Scientist: The target is a bacterial carbohydrate-binding protein: MRKQIIEPAQPRIALVEPNWLDLEQLVQLELTSEAETHLIEAAFTPNENEGWRAGQPGKQTIRLIFEEPHHIKQIRVVFQELAQARTQEFLLSWLSADGLSYQEIVRQQYNFNPPATCQQVEEYTVDLKAVKALELTINPDISNPGAYASLAHLQLGG

The starting minibinder is: EPVEAYRNPDGYVAVPVKAPRRIFVYLFDRDGRLLGEQISWFAPDSPVSGISIRASVPDSGYIVAVADVTGRVDIDEAEARAEARELAREVLAR

A model of the two together, with the target as the first chain:
Amino acid sequence: MRKQIIEPAQPRIALVEPNWLDLEQLVQLELTSEAETHLIEAAFTPNENEGWRAGQPGKQTIRLIFEEPHHIKQIRVVFQELAQARTQEFLLSWLSADGLSYQEIVRQQYNFNPPATCQQVEEYTVDLKAVKALELTINPDISNPGAYASLAHLQLGG
Amino acid sequence: EPVEAYRNPDGYVAVPVKAPRRIFVYLFDRDGRLLGEQISWFAPDSPVSGISIRASVPDSGYIVAVADVTGRVDIDEAEARAEARELAREVLAR
Repeated sequence: MRKQIIEPAQPRIALVEPNWLDLEQLVQLELTSEAETHLIEAAFTPNENEGWRAGQPGKQTIRLIFEEPHHIKQIRVVFQELAQARTQEFLLSWLSADGLSYQEIVRQQYNFNPPATCQQVEEYTVDLKAVKALELTINPDISNPGAYASLAHLQLGG
Repeated sequence: EPVEAYRNPDGYVAVPVKAPRRIFVYLFDRDGRLLGEQISWFAPDSPVSGISIRASVPDSGYIVAVADVTGRVDIDEAEARAEARELAREVLAR
């Protein structure tokens, strides 16, 4: 055994897989751009090191608009940057079925520093009762307006 | 403002965040090298009750340190990072 340290304080969140929604069947998409080689559909059917890439530099917006309101309990987001250091900021927001404006879920900055810090995989536990829309705004680099955004994977669970 | 650190022997870390507004999350290897850093802001009415971080780590060698700095207008990112790194070192020494 190469190493063994047992921590008694384990995460209290169960490791049961969420009921991930088939988003392509449930949502319409709005987005500010996409690269011809990295279309937005790739963010919902990931093939590891790909996903969506922006077709223009700077801040991008992706909206998922549900055909019918859904209850969302989990959100998983995956970002990947294998080539260059950058500080990404994203804002995740939602619109309830009877809401008039988007409400914030989380705003986050992440420092990519390949090869050590080149992937961000996060899940958020939520209780969103009647989601009409979800919006993801990505600033790919808070210091460089010429950077391009990407999204490797986005999953929603009910 | 708690600063907590978690050791994950199997490469998956769930960070229970009960009332976060602004938190720093730091990932360290067993030698204390910084692997990753994020800052999260939650609006007062944010629906988030927990964050889970998944990383590919060989042999489950990394530590997550969480610093909740919501009420600290007098603490900057460098101070929060230093507190989180020191706590991670303490967990590694256990």

All structures and binding effects here are computed, not measured.

Could Phe42Pro/Ser49Ala boost predicted affinity? Binder Phe42, in strand 4, rests against target Val106, and Ser49, in strand 5, hydrogen-bonds to target Thr125's backbone.

Colleague: No, predicted binding falls sharply, and no reliable complex emerges. Proline lacks a backbone NH and may distort the strand, while alanine loses serine's hydroxyl. Either could be responsible.

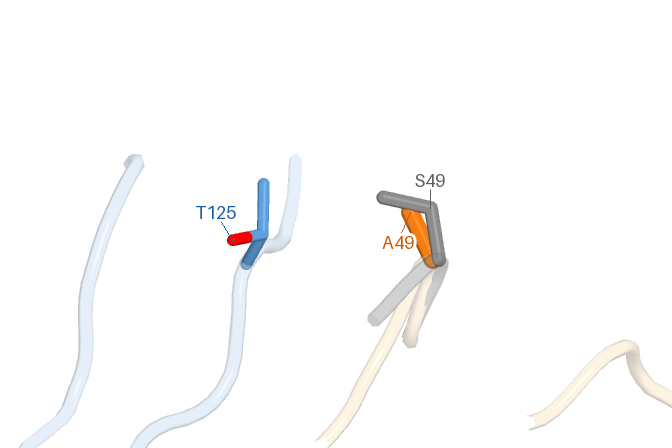
Ser49Ala beside target Thr125, with the old side chain gray, the new one orange and target residues blue. These views use one predicted model apiece and draw its polar contacts as dashes; only those that persist from model to model count as bonds in the text.

Scientist: How does Arg30Phe/Ser52Thr change modelled binding? Binder Arg30 is in a loop without lasting target contact, and Ser52, in strand 5, pairs backbones with target Glu123.

Colleague: It leaves predicted binding about as is. Phe30 finds no partner, and Thr52 keeps the pairing, which needs no particular side chain.

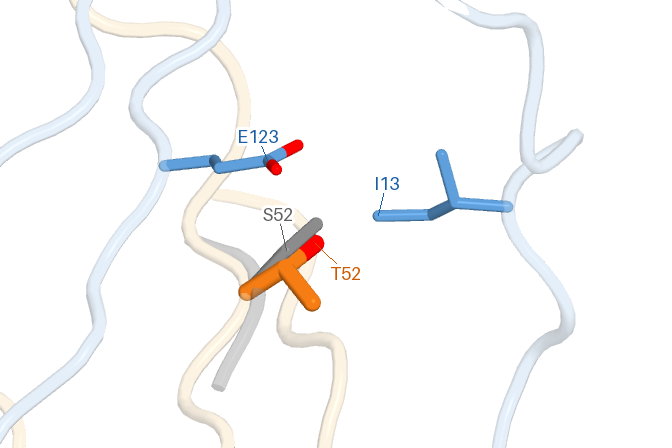
Ser52Thr with target Ile13 and Glu123.

Scientist: Is Leu35Arg expected to damage binding? This strand 4 leucine only grazes target Ala116 and Thr117.

Colleague: It isn't; computed binding is stable. The binder shifts, and Arg35 lies against target Ala116 and hydrogen-bonds through its backbone to Thr117, apparently without net benefit.

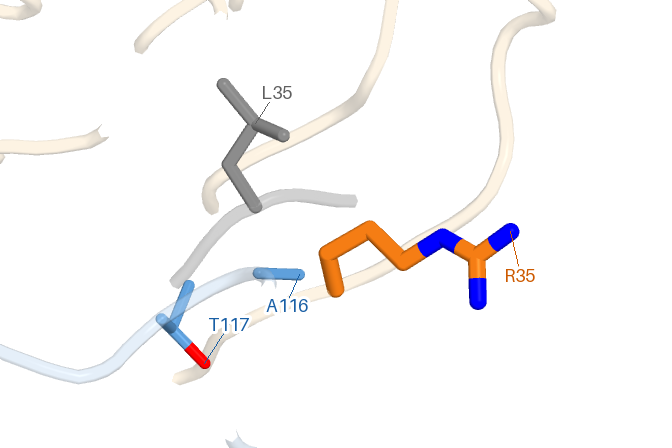
Leu35Arg with target Ala116 and Thr117.

Scientist: Is the target predicted to be bound less tightly after Arg81Tyr? That arginine is in the binder's helix, with no persistent target contact.

Colleague: No, about equally tightly in the model. Tyr81 doesn't engage either. Binder Arg54 loses its salt bridge to target Glu123, which suggests that bridge is dispensable.

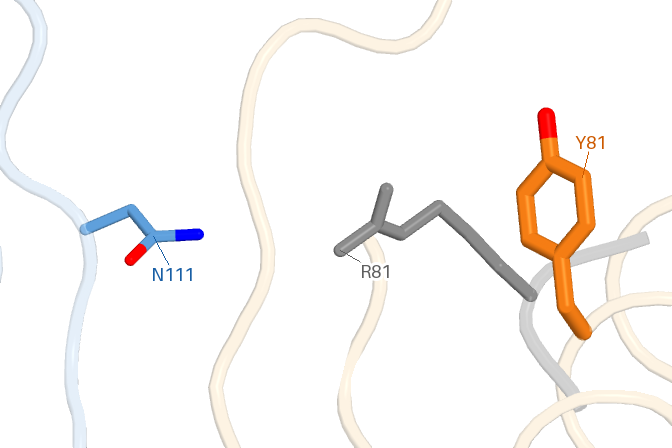
Arg81Tyr with target Asn111.

Scientist: Which is predicted to bind more tightly, the Arg7Val/Val48Ser candidate or the best design so far, still the starting one? Binder Arg7, in strand 1, has no steady partner, while loop residue Val48 nestles against target Ile105 and Tyr124.

Colleague: The starting design, by prediction. Val7 brushes target Pro8, and Ser48 only skims target Ile105, Thr125 and Val126. The binder shifts, and its Ser49 loses a hydrogen bond to target Thr125. Weaker hydrophobic packing is a plausible cause, but the swap at 7 could also contribute.

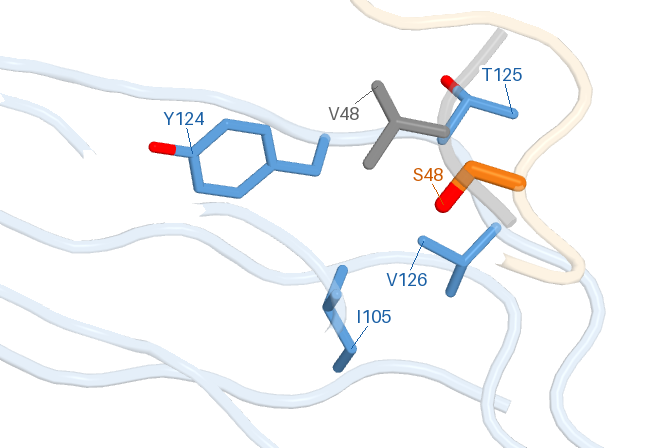
Val48Ser with target Ile105, Tyr124, Thr125 and Val126.

Scientist: Could Arg81Pro, at that same noncontacting helix position, boost computed binding?

Colleague: No, binding is predicted to stay level, although proline tends to disrupt helices. Pro81 makes no lasting contact. Binder Leu27 gains packing on target Thr117 and binder Gln38 a hydrogen bond to target Gln120, while binder Arg54 loses its side-chain contacts.

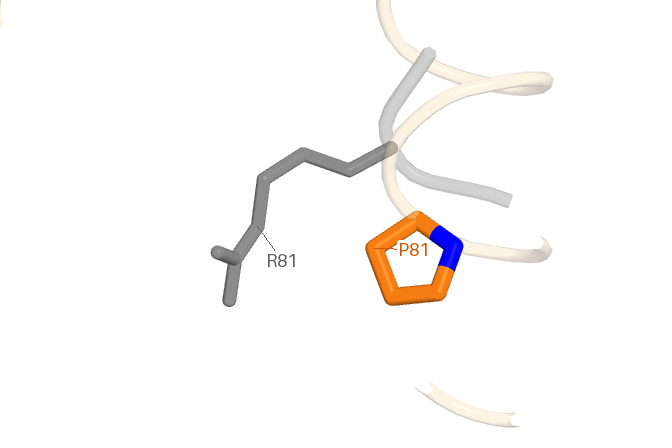
Arg81Pro, with the old binder laid onto the new pose and no target residue close enough to draw.

Scientist: Explain briefly what Val13Trp does. The valine, in binder strand 2, just reaches target Pro11.

Colleague: It leaves modelled binding essentially unchanged. Despite its bulk, Trp13 finds no steady partner. Elsewhere, binder Gln38 hydrogen-bonds to target Gln120 and binder Glu90 forms a salt bridge with target Lys3, to no evident advantage.

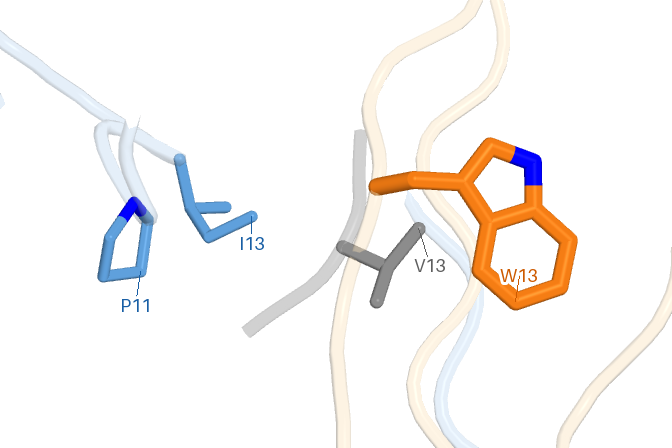
Val13Trp with target Pro11 and Ile13.

Scientist: Is Gln38Arg/Val48Pro damaging? Binder Gln38, in strand 4, lies against target Gln108 and Tyr110 and hydrogen-bonds to Glu122. Val48 is the loop residue against target Ile105 and Tyr124.

Colleague: It is; predicted binding suffers. Arg38 keeps its packing and forms a salt bridge with target Glu122, but Pro48 only grazes target Tyr124, Thr125 and Val126. The binder shifts and picks up other contacts, while its Ser46 and Pro47 let go of target Ile105. Disturbing this loop may be the cost, though neither swap is isolated.

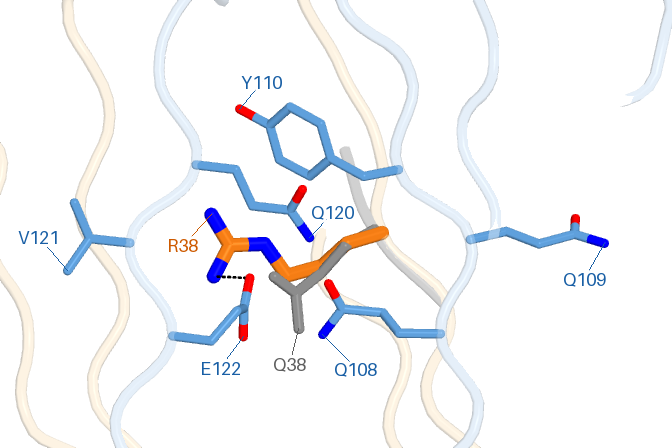
Gln38Arg with target Gln108, Gln109, Tyr110, Gln120, Val121 and Glu122.

Scientist: Is Ile51Val expected to loosen the binder's hold? The isoleucine, in strand 5, sits against target Tyr124.

Colleague: No, the predicted hold is tighter, making this the best design so far. Val51 still meets target Tyr124. Binder Leu27 now packs against target Thr117 and binder Ile53 against target Glu122, while binder Arg54 gives up its salt bridge and packing. Valine is one carbon smaller and still suits a strand, so it may let the strands settle together better.

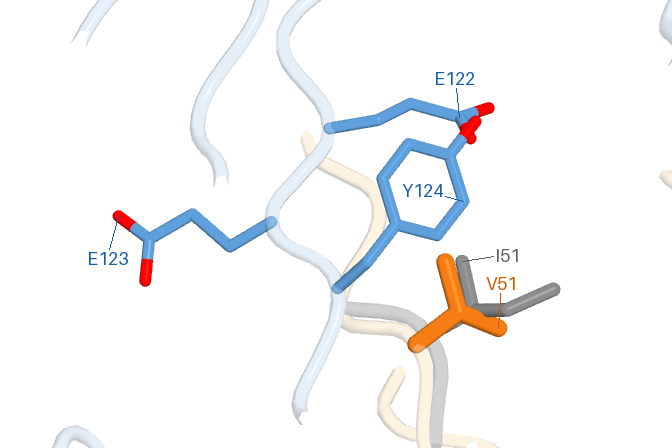
Ile51Val with target Glu122, Glu123 and Tyr124.

Scientist: Compare that design with a candidate adding Arg72Asp/Glu83Ala. These binder residues, in a loop and the helix respectively, have no regular target contact.

Colleague: They look equivalent in predicted binding. Neither new residue engages the target, which probably explains why the charge changes matter so little.

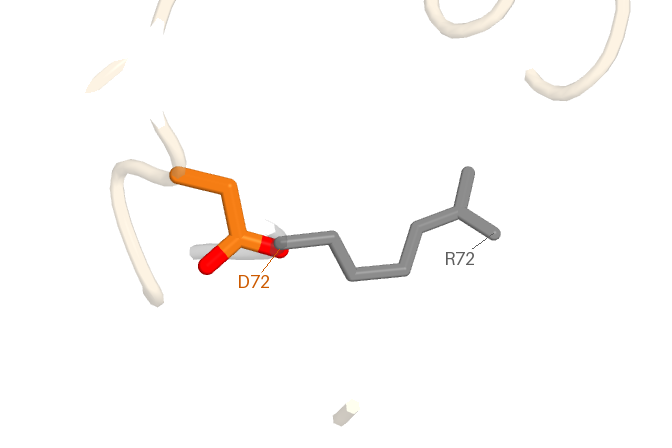
Arg72Asp, with the old binder laid onto the new pose and no target residue within drawing range.

Scientist: Could Arg7Leu strengthen modelled binding? This is the unpartnered arginine in binder strand 1 again.

Colleague: No, it is predicted to reduce binding. Leu7 brushes target Pro8, and binder Arg54 regains packing on target Val121. These contacts don't explain the drop, but they come from a single swap, so the earlier Arg7Val/Val48Ser loss can't be pinned on position 48 alone.

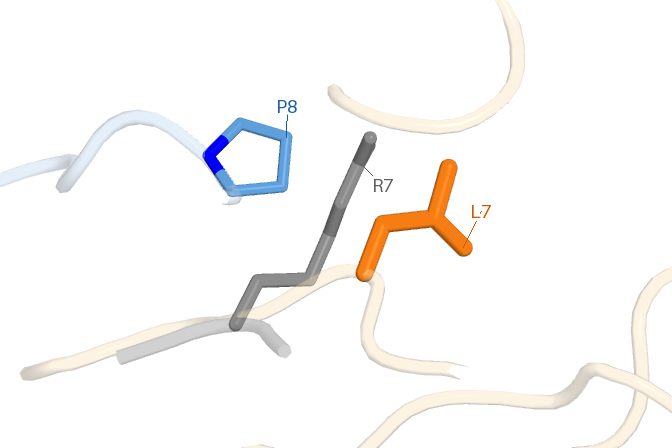
Arg7Leu near target Pro8, with the old binder laid onto the new pose.

Scientist: What does Glu1Tyr/Ser40Gln do? Glu1, at the binder's tip, has no stable target contact, and Ser40, in strand 4, hydrogen-bonds to target Gln108.

Colleague: Computed binding stays much the same. Tyr1 remains unengaged. Gln40 reaches further, packing against target Gln108 and Tyr124 and hydrogen-bonding to Glu122 and Tyr124. Those bonds may only repay the cost of taking polar groups out of water.

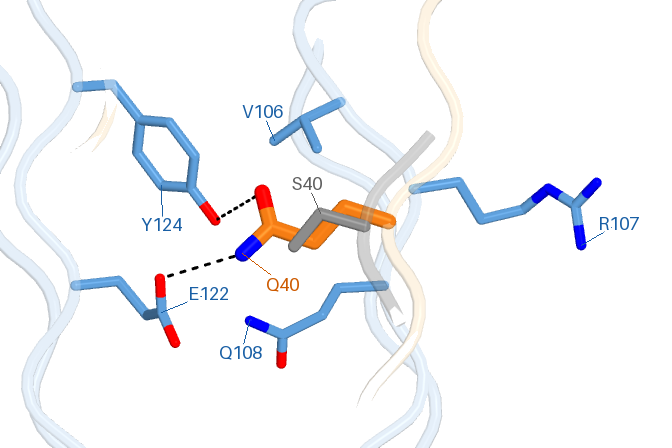
Ser40Gln with target Val106, Arg107, Gln108, Glu122 and Tyr124.

Scientist: Assess whether Ser40Arg/Trp41Arg harms predicted binding. Next to that serine, binder Trp41 pairs backbones with target Arg107 and lies across Arg107, Gln108 and Gln109.

Colleague: It does; binding is expected to suffer. Arg40 forms a salt bridge with target Glu122, but Arg41 keeps only a backbone hydrogen bond, now to target Gln108. Binder Glu37 also loses its pairing with target Asn111. Losing the broad aromatic ring may unsettle the strand, though either arginine could be at fault.

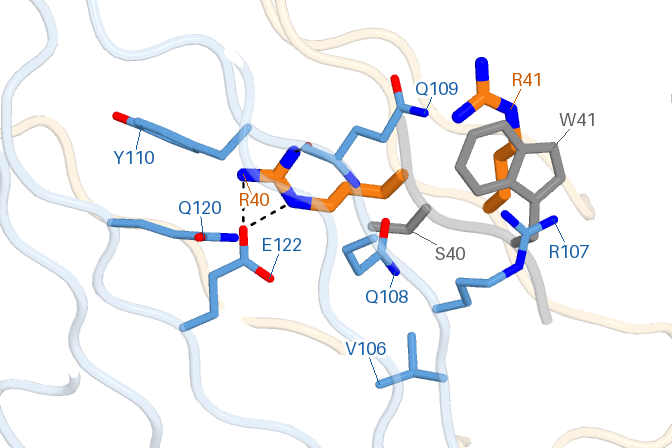
Ser40Arg/Trp41Arg with target Val106, Arg107, Gln108, Gln109, Tyr110, Gln120 and Glu122.

Scientist: Is the target expected to be held less tightly after Glu37Met? In the best design so far, this strand 4 glutamate pairs backbones with target Asn111.

Colleague: Yes, less tightly, according to the prediction. Met37 keeps the pairing, and binder Arg54 and Ser56 gain packing on target Val121 and Gln119 respectively. The contacts leave the loss unexplained, though a polar side chain may be better suited beside the asparagine.

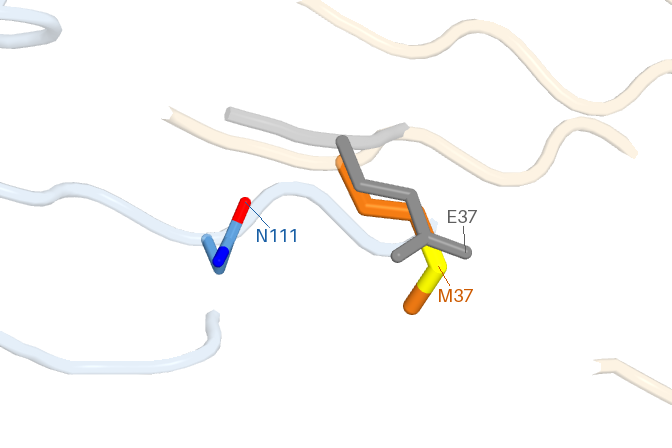
Glu37Met with target Asn111.

Scientist: Which has the tighter predicted binding, the best design so far or a candidate adding Ser40Leu/Ala43Ser? Binder Ser40 hydrogen-bonds to target Gln108, and loop residue Ala43 lightly touches target Glu104.

Colleague: The new candidate does, so both swaps are kept. Leu40 packs against target Val106, Gln108 and Tyr124, and binder Gln38 now hydrogen-bonds to Gln108. Ser43 still only grazes target Glu104. Leucine covering a largely nonpolar patch is the likelier explanation, although the pair isn't separated.

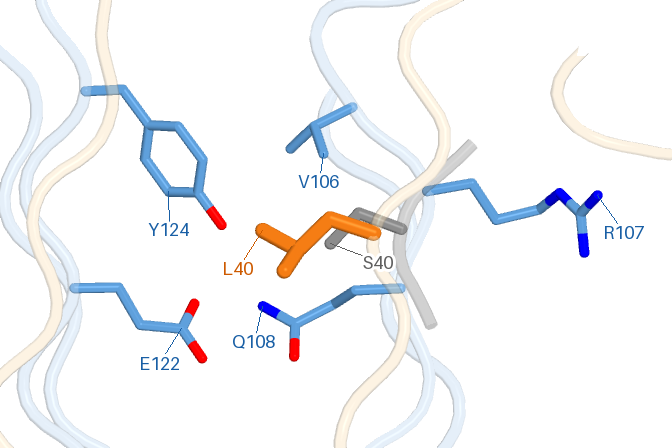
Ser40Leu with target Val106, Arg107, Gln108, Glu122 and Tyr124.

Scientist: Which design is best overall?

Colleague: The one carrying Ser40Leu/Ala43Ser/Ile51Val, with a confidently modelled interface and far better predicted binding than the start: EPVEAYRNPDGYVAVPVKAPRRIFVYLFDRDGRLLGEQILWFSPDSPVSGVSIRASVPDSGYIVAVADVTGRVDIDEAEARAEARELAREVLAR

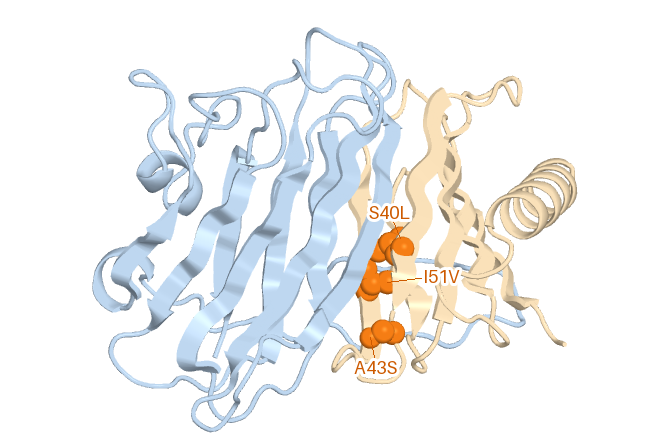
The whole final complex, with the target pale blue, the binder pale orange and side chains that differ from the start as orange spheres.

Scientist: What does this target want from a binder?

Colleague: The predictions favor two binder strands pairing with two target strands. Binder residues 37, 39 and 41 bond to the backbones of target Asn111, Gln109 and Arg107, while 49, 50, 52 and 54 pair along target Thr125, Glu123 and Val121.

Between them, the target's patch of Ile105, Val106 and Tyr124 appears to want nonpolar cover: leucine at binder position 40, phenylalanine at 42, proline at 47, valine at 48, and valine rather than isoleucine at 51. The favored design also keeps aromatic Trp41 over target Arg107 to Gln109, and polar Gln38 and Ser49 for hydrogen bonds. Position 52 accepts serine or threonine.

The predictions argue against valine or leucine in place of binder Arg7 and methionine in place of Glu37. On evidence from paired swaps only, they also discourage proline at 42, serine or proline at 48, and arginine at 41. Both candidates that add an arginine to bridge to target Glu122 fare worse, and the swaps tried at outlying binder positions 1, 13, 30, 72, 81 and 83 bring no predicted gain.